Designing a nanobody against a phage coil containing protein

The target was a coil containing protein from an unclassified member of the Caudoviricetes, the tailed phages, and the sequence used may be one domain of it. Its binding site lay on helices, where charged side chains mixed with nonpolar ones.

Target sequence: MKIKPAIRTEKEIEQIVAGVGGTWVKARNARKKLTDWSNALLEEEINLQRSMIRKSRADGAKEGDLRCHFAEITRLELQKL

Starting nanobody: QVQLVESGGGVVQAGGSLRLSCAASGSTSRDKIIAWYRQAPGNVRRLVAAIDTLFNVPNYEDSVRGRFTISRDNAENTVSLQMNSLKPEDTAIYYCNVLVIDDDGRITRSSWGQGTQVTVSS

The predicted pose of the binder on its target:
């Protein structure tokens, strides 16, 4: 099975893990790897939102204009497994 | 420092209801998220529901949407999770967690407590 880095839900991860086959240890290690990949990509997106906040403030944005970035950071953090 | 107290767990028959409470005290924050997670035996801790303190907009995991309701009580500084139509699959330890977002968008989480056990018998 070809496994790519992607943001994944728990359901998607378990479907992939079920297809791996093999021992309980192999399934556990696959689950951890997929979880870590998904969380790392989410963190990259969060950091992108943080850099957008910094850039927008440097460009003179008001705090009300930044709400979408904080909302997106919240959404991304809550997706982490 | 934020202190969390989870309560309201118990044993209930399938189709029944429970109401969990999370009391948060400590430092003030305008931009925080209060979230319920659960952990079933042999599984990792997963989000159940969350609510932010600014807009009071709830967010739910798909398997609980329509059955669970998260709400805030500002006067009591508590967050509740009303759990209706409970299923055996909802059996888990339930944890409350606070996420604080600073002005730079950096997130800090509270420590995890012991949680409150919910057991749904068939």
């Amino acid at each position: 099975m070809k496994i790519k880095p992607a943001i994944r839900t728990e359901k998607e991860i378990e479907q992939i893990v079920a297809g791996v086959g093999g021992t309980w240890v192999k399934a556990r290690n696959a689950r951890k790897k997929l979880t870590d990949w998904s969380n790392a990509l989410l963190e990259e997106e969060i950091n992108l939102q943080r850099s957008m906040i910094r850039k927008s403030r440097a460009d003179g944005a008001k705090e009300g204009d930044l709400r979408c970035h904080f909302a997106e950071i919240t959404r991304l953090e809550l997706q982490k497994l | 420092q934020v202190q969390l107290v989870e309560s309201g767990g118990g044993v209930v028959q399938a189709g029944g209801s429970l109401r969990l409470s999370c009391a948060a005290s400590g430092s003030t924050s305008r931009d925080k998220i209060i979230a319920w997670y659960r952990q079933a035996p042999g599984n990792v801790r997963r989000l159940v529901a969350a609510i932010d303190t600014l807009f009071n907009v709830p967010n739910y995991e798909d398997s609980v949407r329509g059955r669970f309701t998260i709400s805030r009580d500002n006067a009591e500084n508590t967050v509740s999770l009303q759990m209706n139509s409970l299923k055996p699959e909802d059996t888990a330890i339930y944890y409350c967690n606070v996420l604080v977002i600073d002005d730079d968008g950096r997130i800090t989480r509270s420590s995890w407590g012991q949680g409150t056990q919910v057991t749904v018998s068939s």

Residues are numbered sequentially along each chain, not by an antibody scheme. The site included target R50, R57, R67 and E77, alongside F70, I73, T74 and L78. The nanobody met it with its three binding loops, CDR1 to CDR3, and part of its framework. All interfaces were generated by a model, and effects on binding were predicted from them, not measured. Each candidate was built on the best design so far, called the baseline, and every replacement was in the binder.

1. The first candidate changed D to V at position 103 and R to N at position 109. Predicted binding was greatly reduced. In the starting CDR3, D103 made a backbone hydrogen bond to target R57, and R109 formed a salt bridge with target E77. Short, neutral asparagine could not reproduce that charge pair, a possible cause, although the candidate had no reliable pose to inspect.

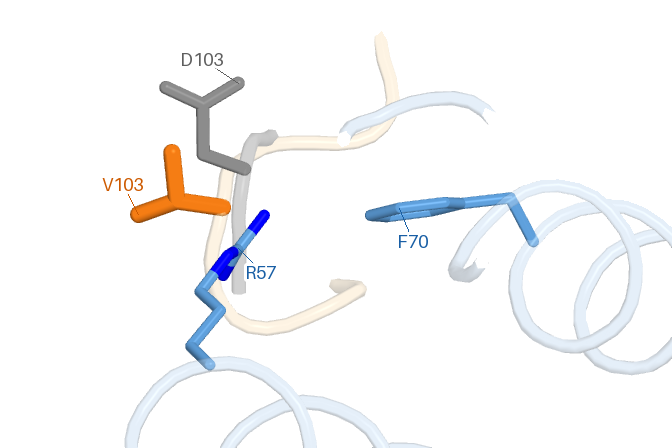
D to V at position 103, with the old side chain gray, the new one orange, and target R57 and F70 blue. In every panel, a dashed line is a polar contact in that particular model; the text follows the consensus of the predictions, so the two can differ.

2. Replacing I with M at position 33, F with V at position 55 and L with P at position 99 sharply reduced predicted binding. The original residues, one from each loop, rested against target T74, R67 and E77, respectively. The candidate could not be placed confidently; lost packing or a backbone strained by proline might have been responsible.

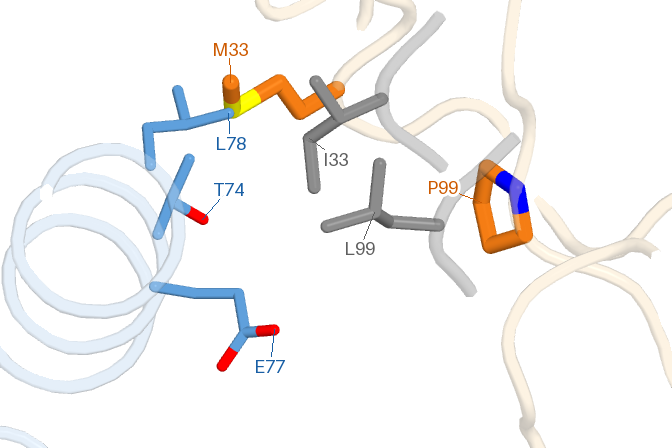
I to M at position 33 and L to P at position 99, laid onto the earlier pose beside target T74, E77 and L78.

3. With D to E at position 103 and I to M at position 107, predicted binding was much reduced. Binder I107 had lain against target I73 and E77. Both replacements kept the general chemistry but added length and flexibility, which may have unsettled CDR3. The new contacts remained uncertain.

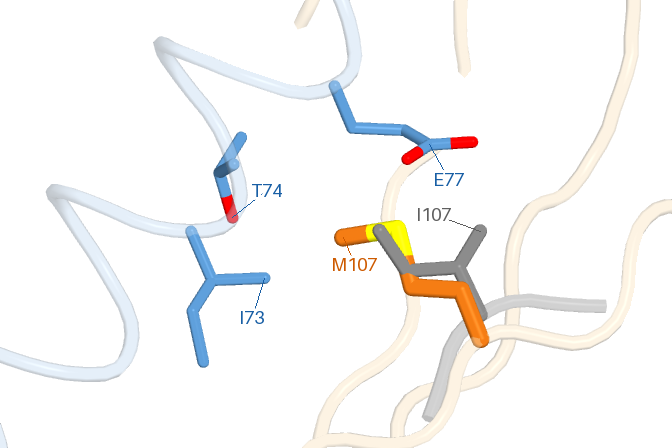
I to M at position 107, near target I73, T74 and E77.

4. This candidate combined A to I at position 50, D to V at position 103 and R to H at position 109, and predicted binding was greatly reduced. No dependable pose emerged. Binder A50 had fitted against target L78, where isoleucine may have been too bulky, and mostly neutral histidine was an unlikely substitute in the salt bridge to target E77.

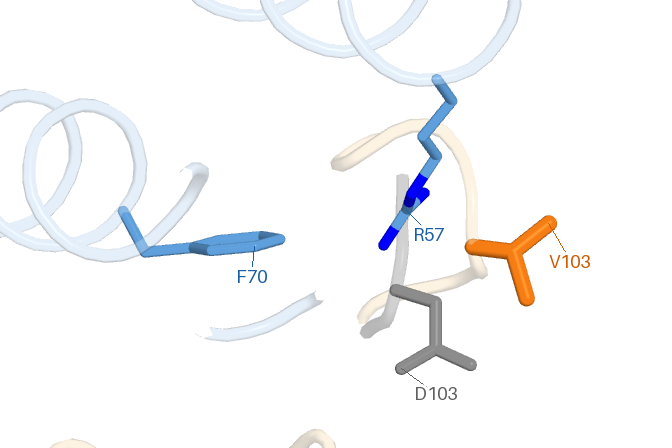
D to V at position 103, beside target R57 and F70.

5. The replacements were F to Y at position 55, L to V at position 99, I to V at position 101 and D to S at position 103. Predicted binding was strongly reduced. Binder L99 had touched target E77, while I101 covered target F70 and T74. The shorter valines perhaps left gaps, but the modelled complex was too uncertain to show this.

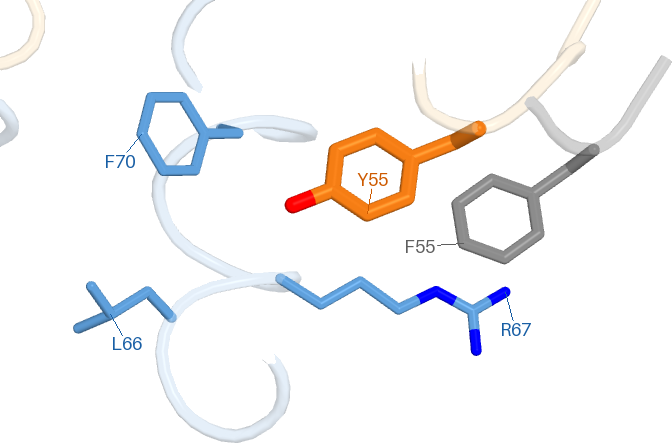
F to Y at position 55, with target L66, R67 and F70.

6. Within CDR3 came V to I at position 100, D to S at position 103, R to K at position 106 and I to V at position 107. Predicted binding was improved. Serine kept the backbone hydrogen bond to target R57, so that bond needed no acidic side chain. Position 100 still lacked a steady contact, position 106 still grazed target R50, and V107 held target E77 but released I73. The gain may have arisen elsewhere, as binder V44 met target E10 and R31, and binder L99 reached target L78. All four replacements entered the baseline.

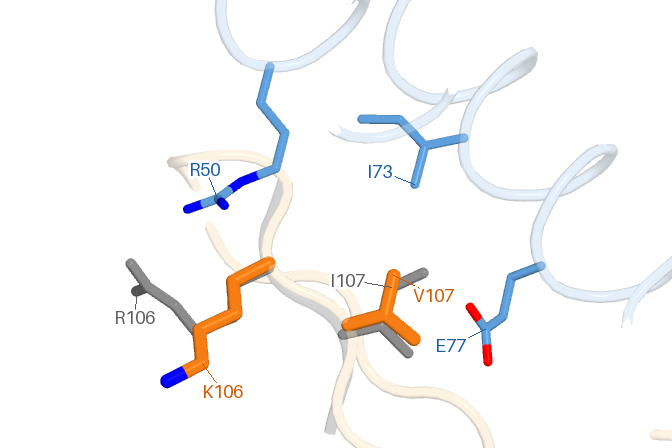
I to V at position 107 and R to K at position 106, near target R50, I73 and E77.

7. Changing F to L at position 55, L to Y at position 99 and S to R at position 103 greatly reduced predicted binding. The new arrangement was unresolved. Tyrosine may have crowded the space that leucine filled against target E77 and L78, while arginine would have brought positive charge near target R57.

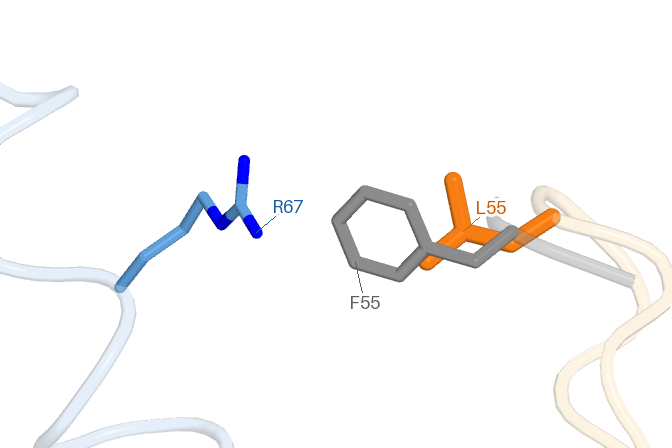
F to L at position 55, laid onto the earlier pose beside target R67.

8. For I to V at position 101 with V to L at position 107, predicted binding was sharply reduced. Binder I101 had spanned target F70, I73 and T74, and V107 had leaned on target E77. No trustworthy pose was found, but since both positions stayed nonpolar, side chain shape probably mattered.

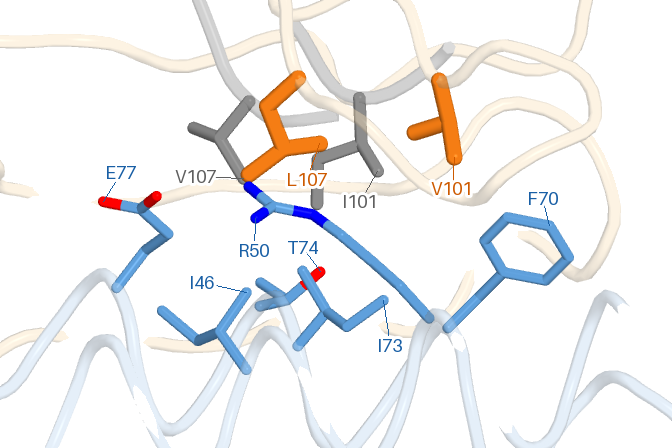
V to L at position 107 and I to V at position 101, near target F70, I73, T74 and E77.

9. Next came L to K at position 99, G to A at position 105 and R to K at position 109, which reduced predicted binding. The pose shifted, and neither lysine held a steady contact. Gone were leucine's packing against target E77 and L78 and arginine's salt bridge and hydrogen bond to E77, suggesting that positive charge alone was insufficient. Binder A105, L54 and F55 gained contact with target F70, but binder I101 lost it.

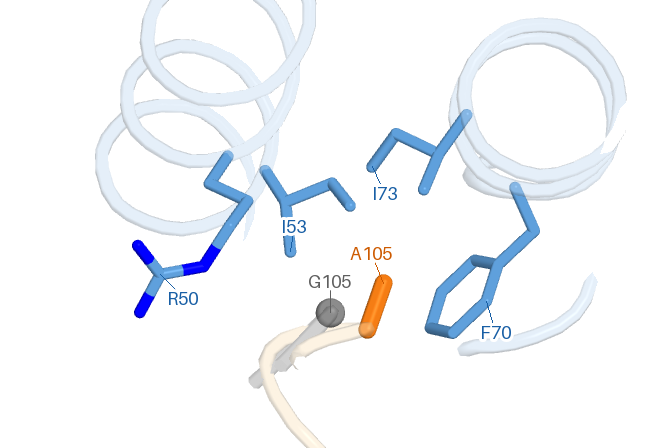
G to A at position 105, among target R50, I53, F70 and I73.

10. A candidate with F to Y at position 55, L to N at position 99 and V to Y at position 107 had greatly reduced predicted binding. Y55 formed hydrogen bonds to the backbone of target E63 and R67, N99 bonded to target E77, and Y107 lay against target I73. However, the binder moved, parting its V44 from target E10 and R31 and its A50 from target L78. The added hydrogen bonds apparently did not repay the lost packing.

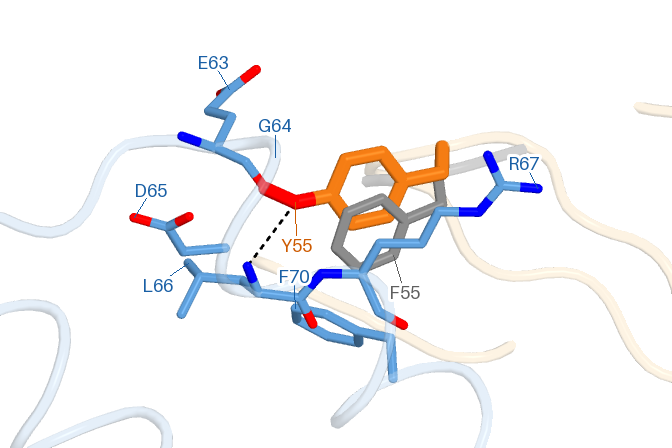
F to Y at position 55, with the old binder laid onto the new pose near target E63, L66, R67 and F70.

11. Together, F to D at position 55, L to K at position 99, D to E at position 104 and G to F at position 105 strongly reduced predicted binding. No convincing pose resulted. Two nonpolar packing residues had become charged, and a large ring may not have fitted where glycine skimmed target I46, R50, I53, F70 and I73.

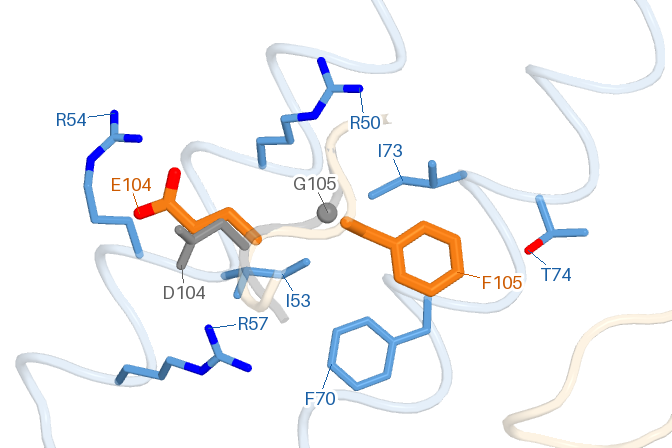
G to F at position 105 and D to E at position 104, near target R50, I53, R57, F70 and I73.

12. With D to E at position 104 and R to L at position 109, predicted binding was reduced. Binder D104 had made a salt bridge with target R57 and a backbone hydrogen bond to target R50; in the shifted pose, glutamate only brushed them. Binder positions 109 and 99 both lost their hold on target E77, so either replacement could have contributed.

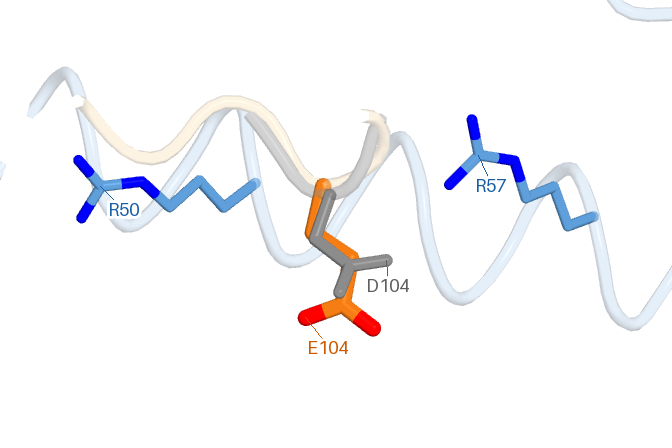
D to E at position 104, beside target R50 and R57.

13. Changing D to N at position 31, L to K at position 54 and D to K at position 104 improved predicted binding. Position 54, previously without a steady partner, formed a salt bridge with target E63 and rested on target F70, which binder N31 now grazed. As the pose shifted, binder F55 spread onto target L66 and F70, and binder N59 reached target L78. These CDR2 gains plausibly outweighed the lost salt bridges from position 104 to target R57 and from binder R46 to target E10. This candidate became the baseline.

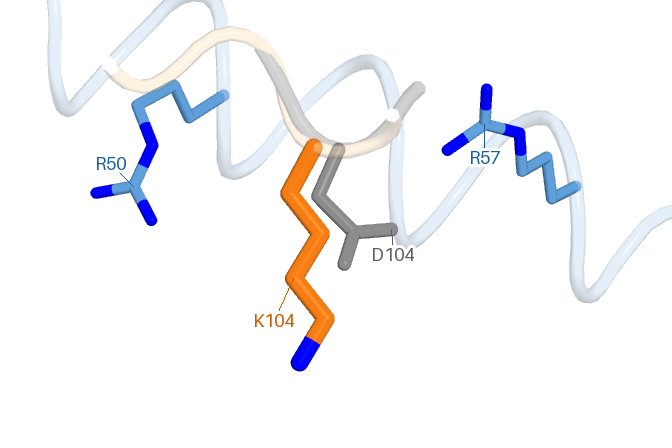
D to K at position 104, beside target R50 and R57.

14. The replacements N to D at position 31, K to R at position 54 and S to D at position 103 reduced predicted binding. Position 103 kept its backbone bond, but R54 hydrogen bonded to target T74 instead of engaging target E63 and F70. Binder F55 and N59 also lost their recent gains. Contacts recovered by binder R46, L99 and I101 seemingly could not compensate.

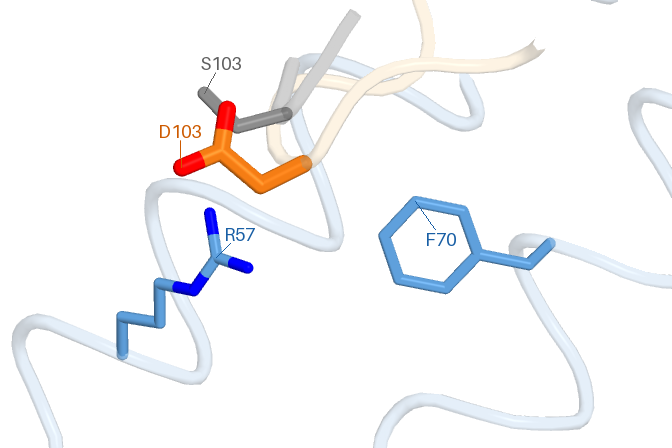
S to D at position 103, with target R57 and F70.

15. This candidate carried V to P at position 57, N to D at position 59, K to H at position 104 and G to P at position 105. Predicted binding was much reduced. Of the old residues, only N59 had made firm contact, with target L78. A charge there, or prolines restricting two loops, might explain why no credible pose appeared.

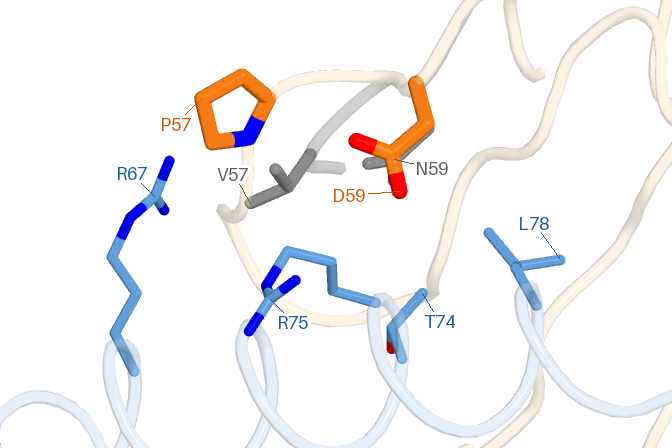
N to D at position 59 and V to P at position 57, laid onto the earlier pose near target R67, T74, R75 and L78.

16. Pairing I to V at position 33 with G to S at position 105 greatly reduced predicted binding. The binder's placement was uncertain. Valine may have loosened the contact with target T74, while serine may have lacked the room or backbone freedom that glycine had near target R50 and F70.

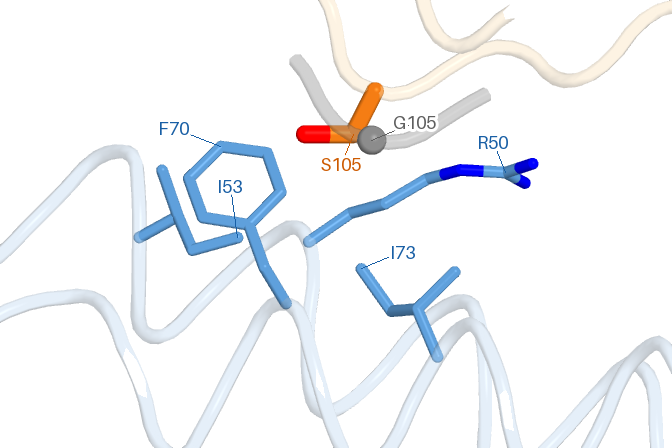
G to S at position 105, among target R50, I53, F70 and I73.

17. After K to V at position 54, F to K at position 55, S to I at position 103 and G to D at position 105, predicted binding was sharply reduced. New contacts could not be assigned. Valine could not keep the salt bridge to target E63, and lysine probably suited the neighbourhood of target L66, R67 and F70 less well than the ring had.

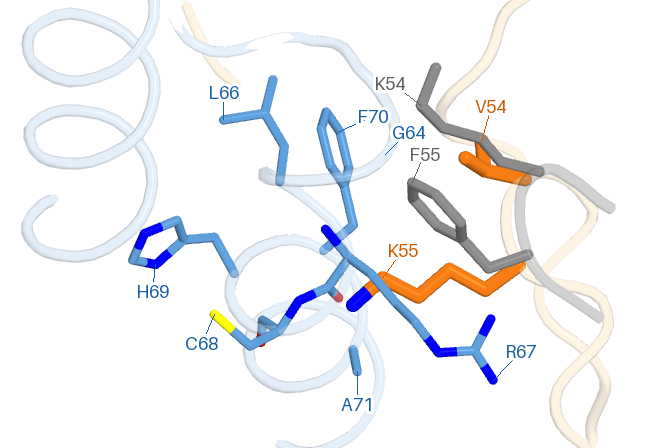
F to K at position 55 and K to V at position 54, laid onto the earlier pose near target L66, R67, F70 and A71.

18. Aromatic replacements of F to Y at position 55, V to W at position 57, N to W at position 59 and K to Y at position 106 left predicted binding essentially unchanged. Neither tryptophan found a steady partner, Y55 retained only target R67, and Y106 lay against target R50 as lysine had. Binder K54 lost its contacts, perhaps offset by binder R46 pairing with target E10 and binder I101 meeting target F70 and T74.

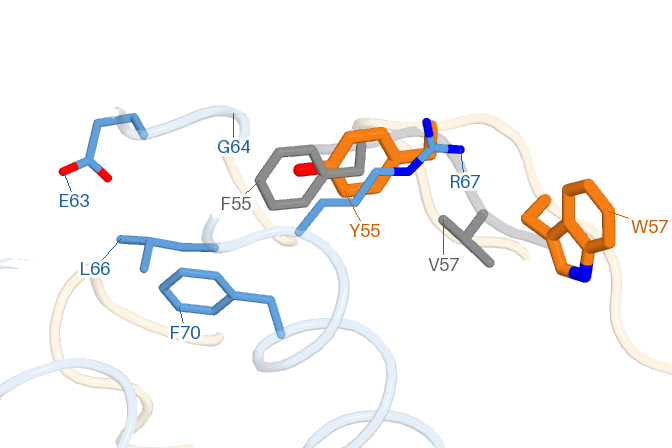
F to Y at position 55 and V to W at position 57, near target E63, L66, R67 and F70.

19. With D to F at position 52 and I to L at position 101, predicted binding was improved. The old residues had only grazed target T74 and F70, respectively; both new ones pressed against F70, probably burying its ring more fully. Binder I33 gained target E77 and binder V57 gained target A71, while K54 left target F70 and F55 left target L66. Both replacements were kept.

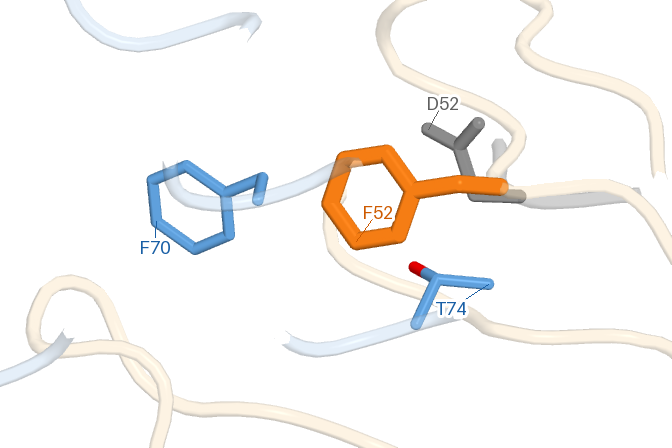
D to F at position 52, beside target F70 and T74.

The best design was candidate 19, which also carried the replacements from candidates 6 and 13. Its modelled interface was confident, and its predicted binding was greatly improved over the start.

Final nanobody: QVQLVESGGGVVQAGGSLRLSCAASGSTSRNKIIAWYRQAPGNVRRLVAAIFTKFNVPNYEDSVRGRFTISRDNAENTVSLQMNSLKPEDTAIYYCNVLILDSKGKVTRSSWGQGTQVTVSS

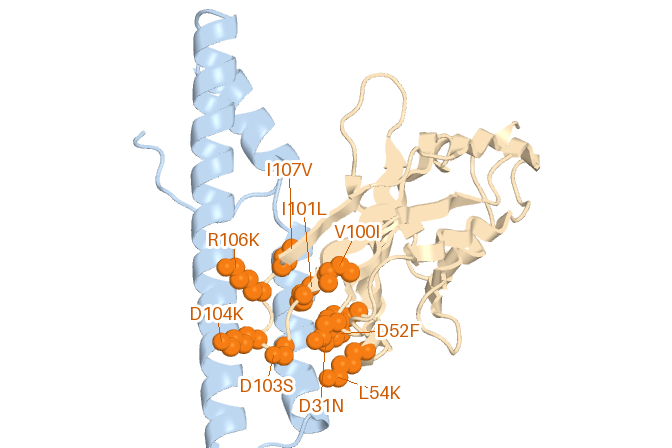
The whole final complex, with the target pale blue, the binder pale orange and side chains that differ from the start as orange spheres.

No replacement was tested alone, so the preferences at single positions are inferences. The predictions favored nonpolar cover for target F70, supplied by binder F52, F55 and L101. Beside this patch, aliphatic binder residues I33, L99 and V107 lay against target E77, and binder L47, A50 and N59 against target L78. Positive side chains completed the interface, with binder K54 pairing with target E63 and binder R46 with target E10. Small binder residues S103 and G105 made backbone hydrogen bonds to target R57 and R50.

The predictions also favored keeping binder I33, L99, G105 and R109, since every candidate that altered one fared worse, although R109 was not among the final contacts. They argued against charge at position 55, valine at position 101, proline in the contacting loops, and trading nonpolar packing for extra hydrogen bonds.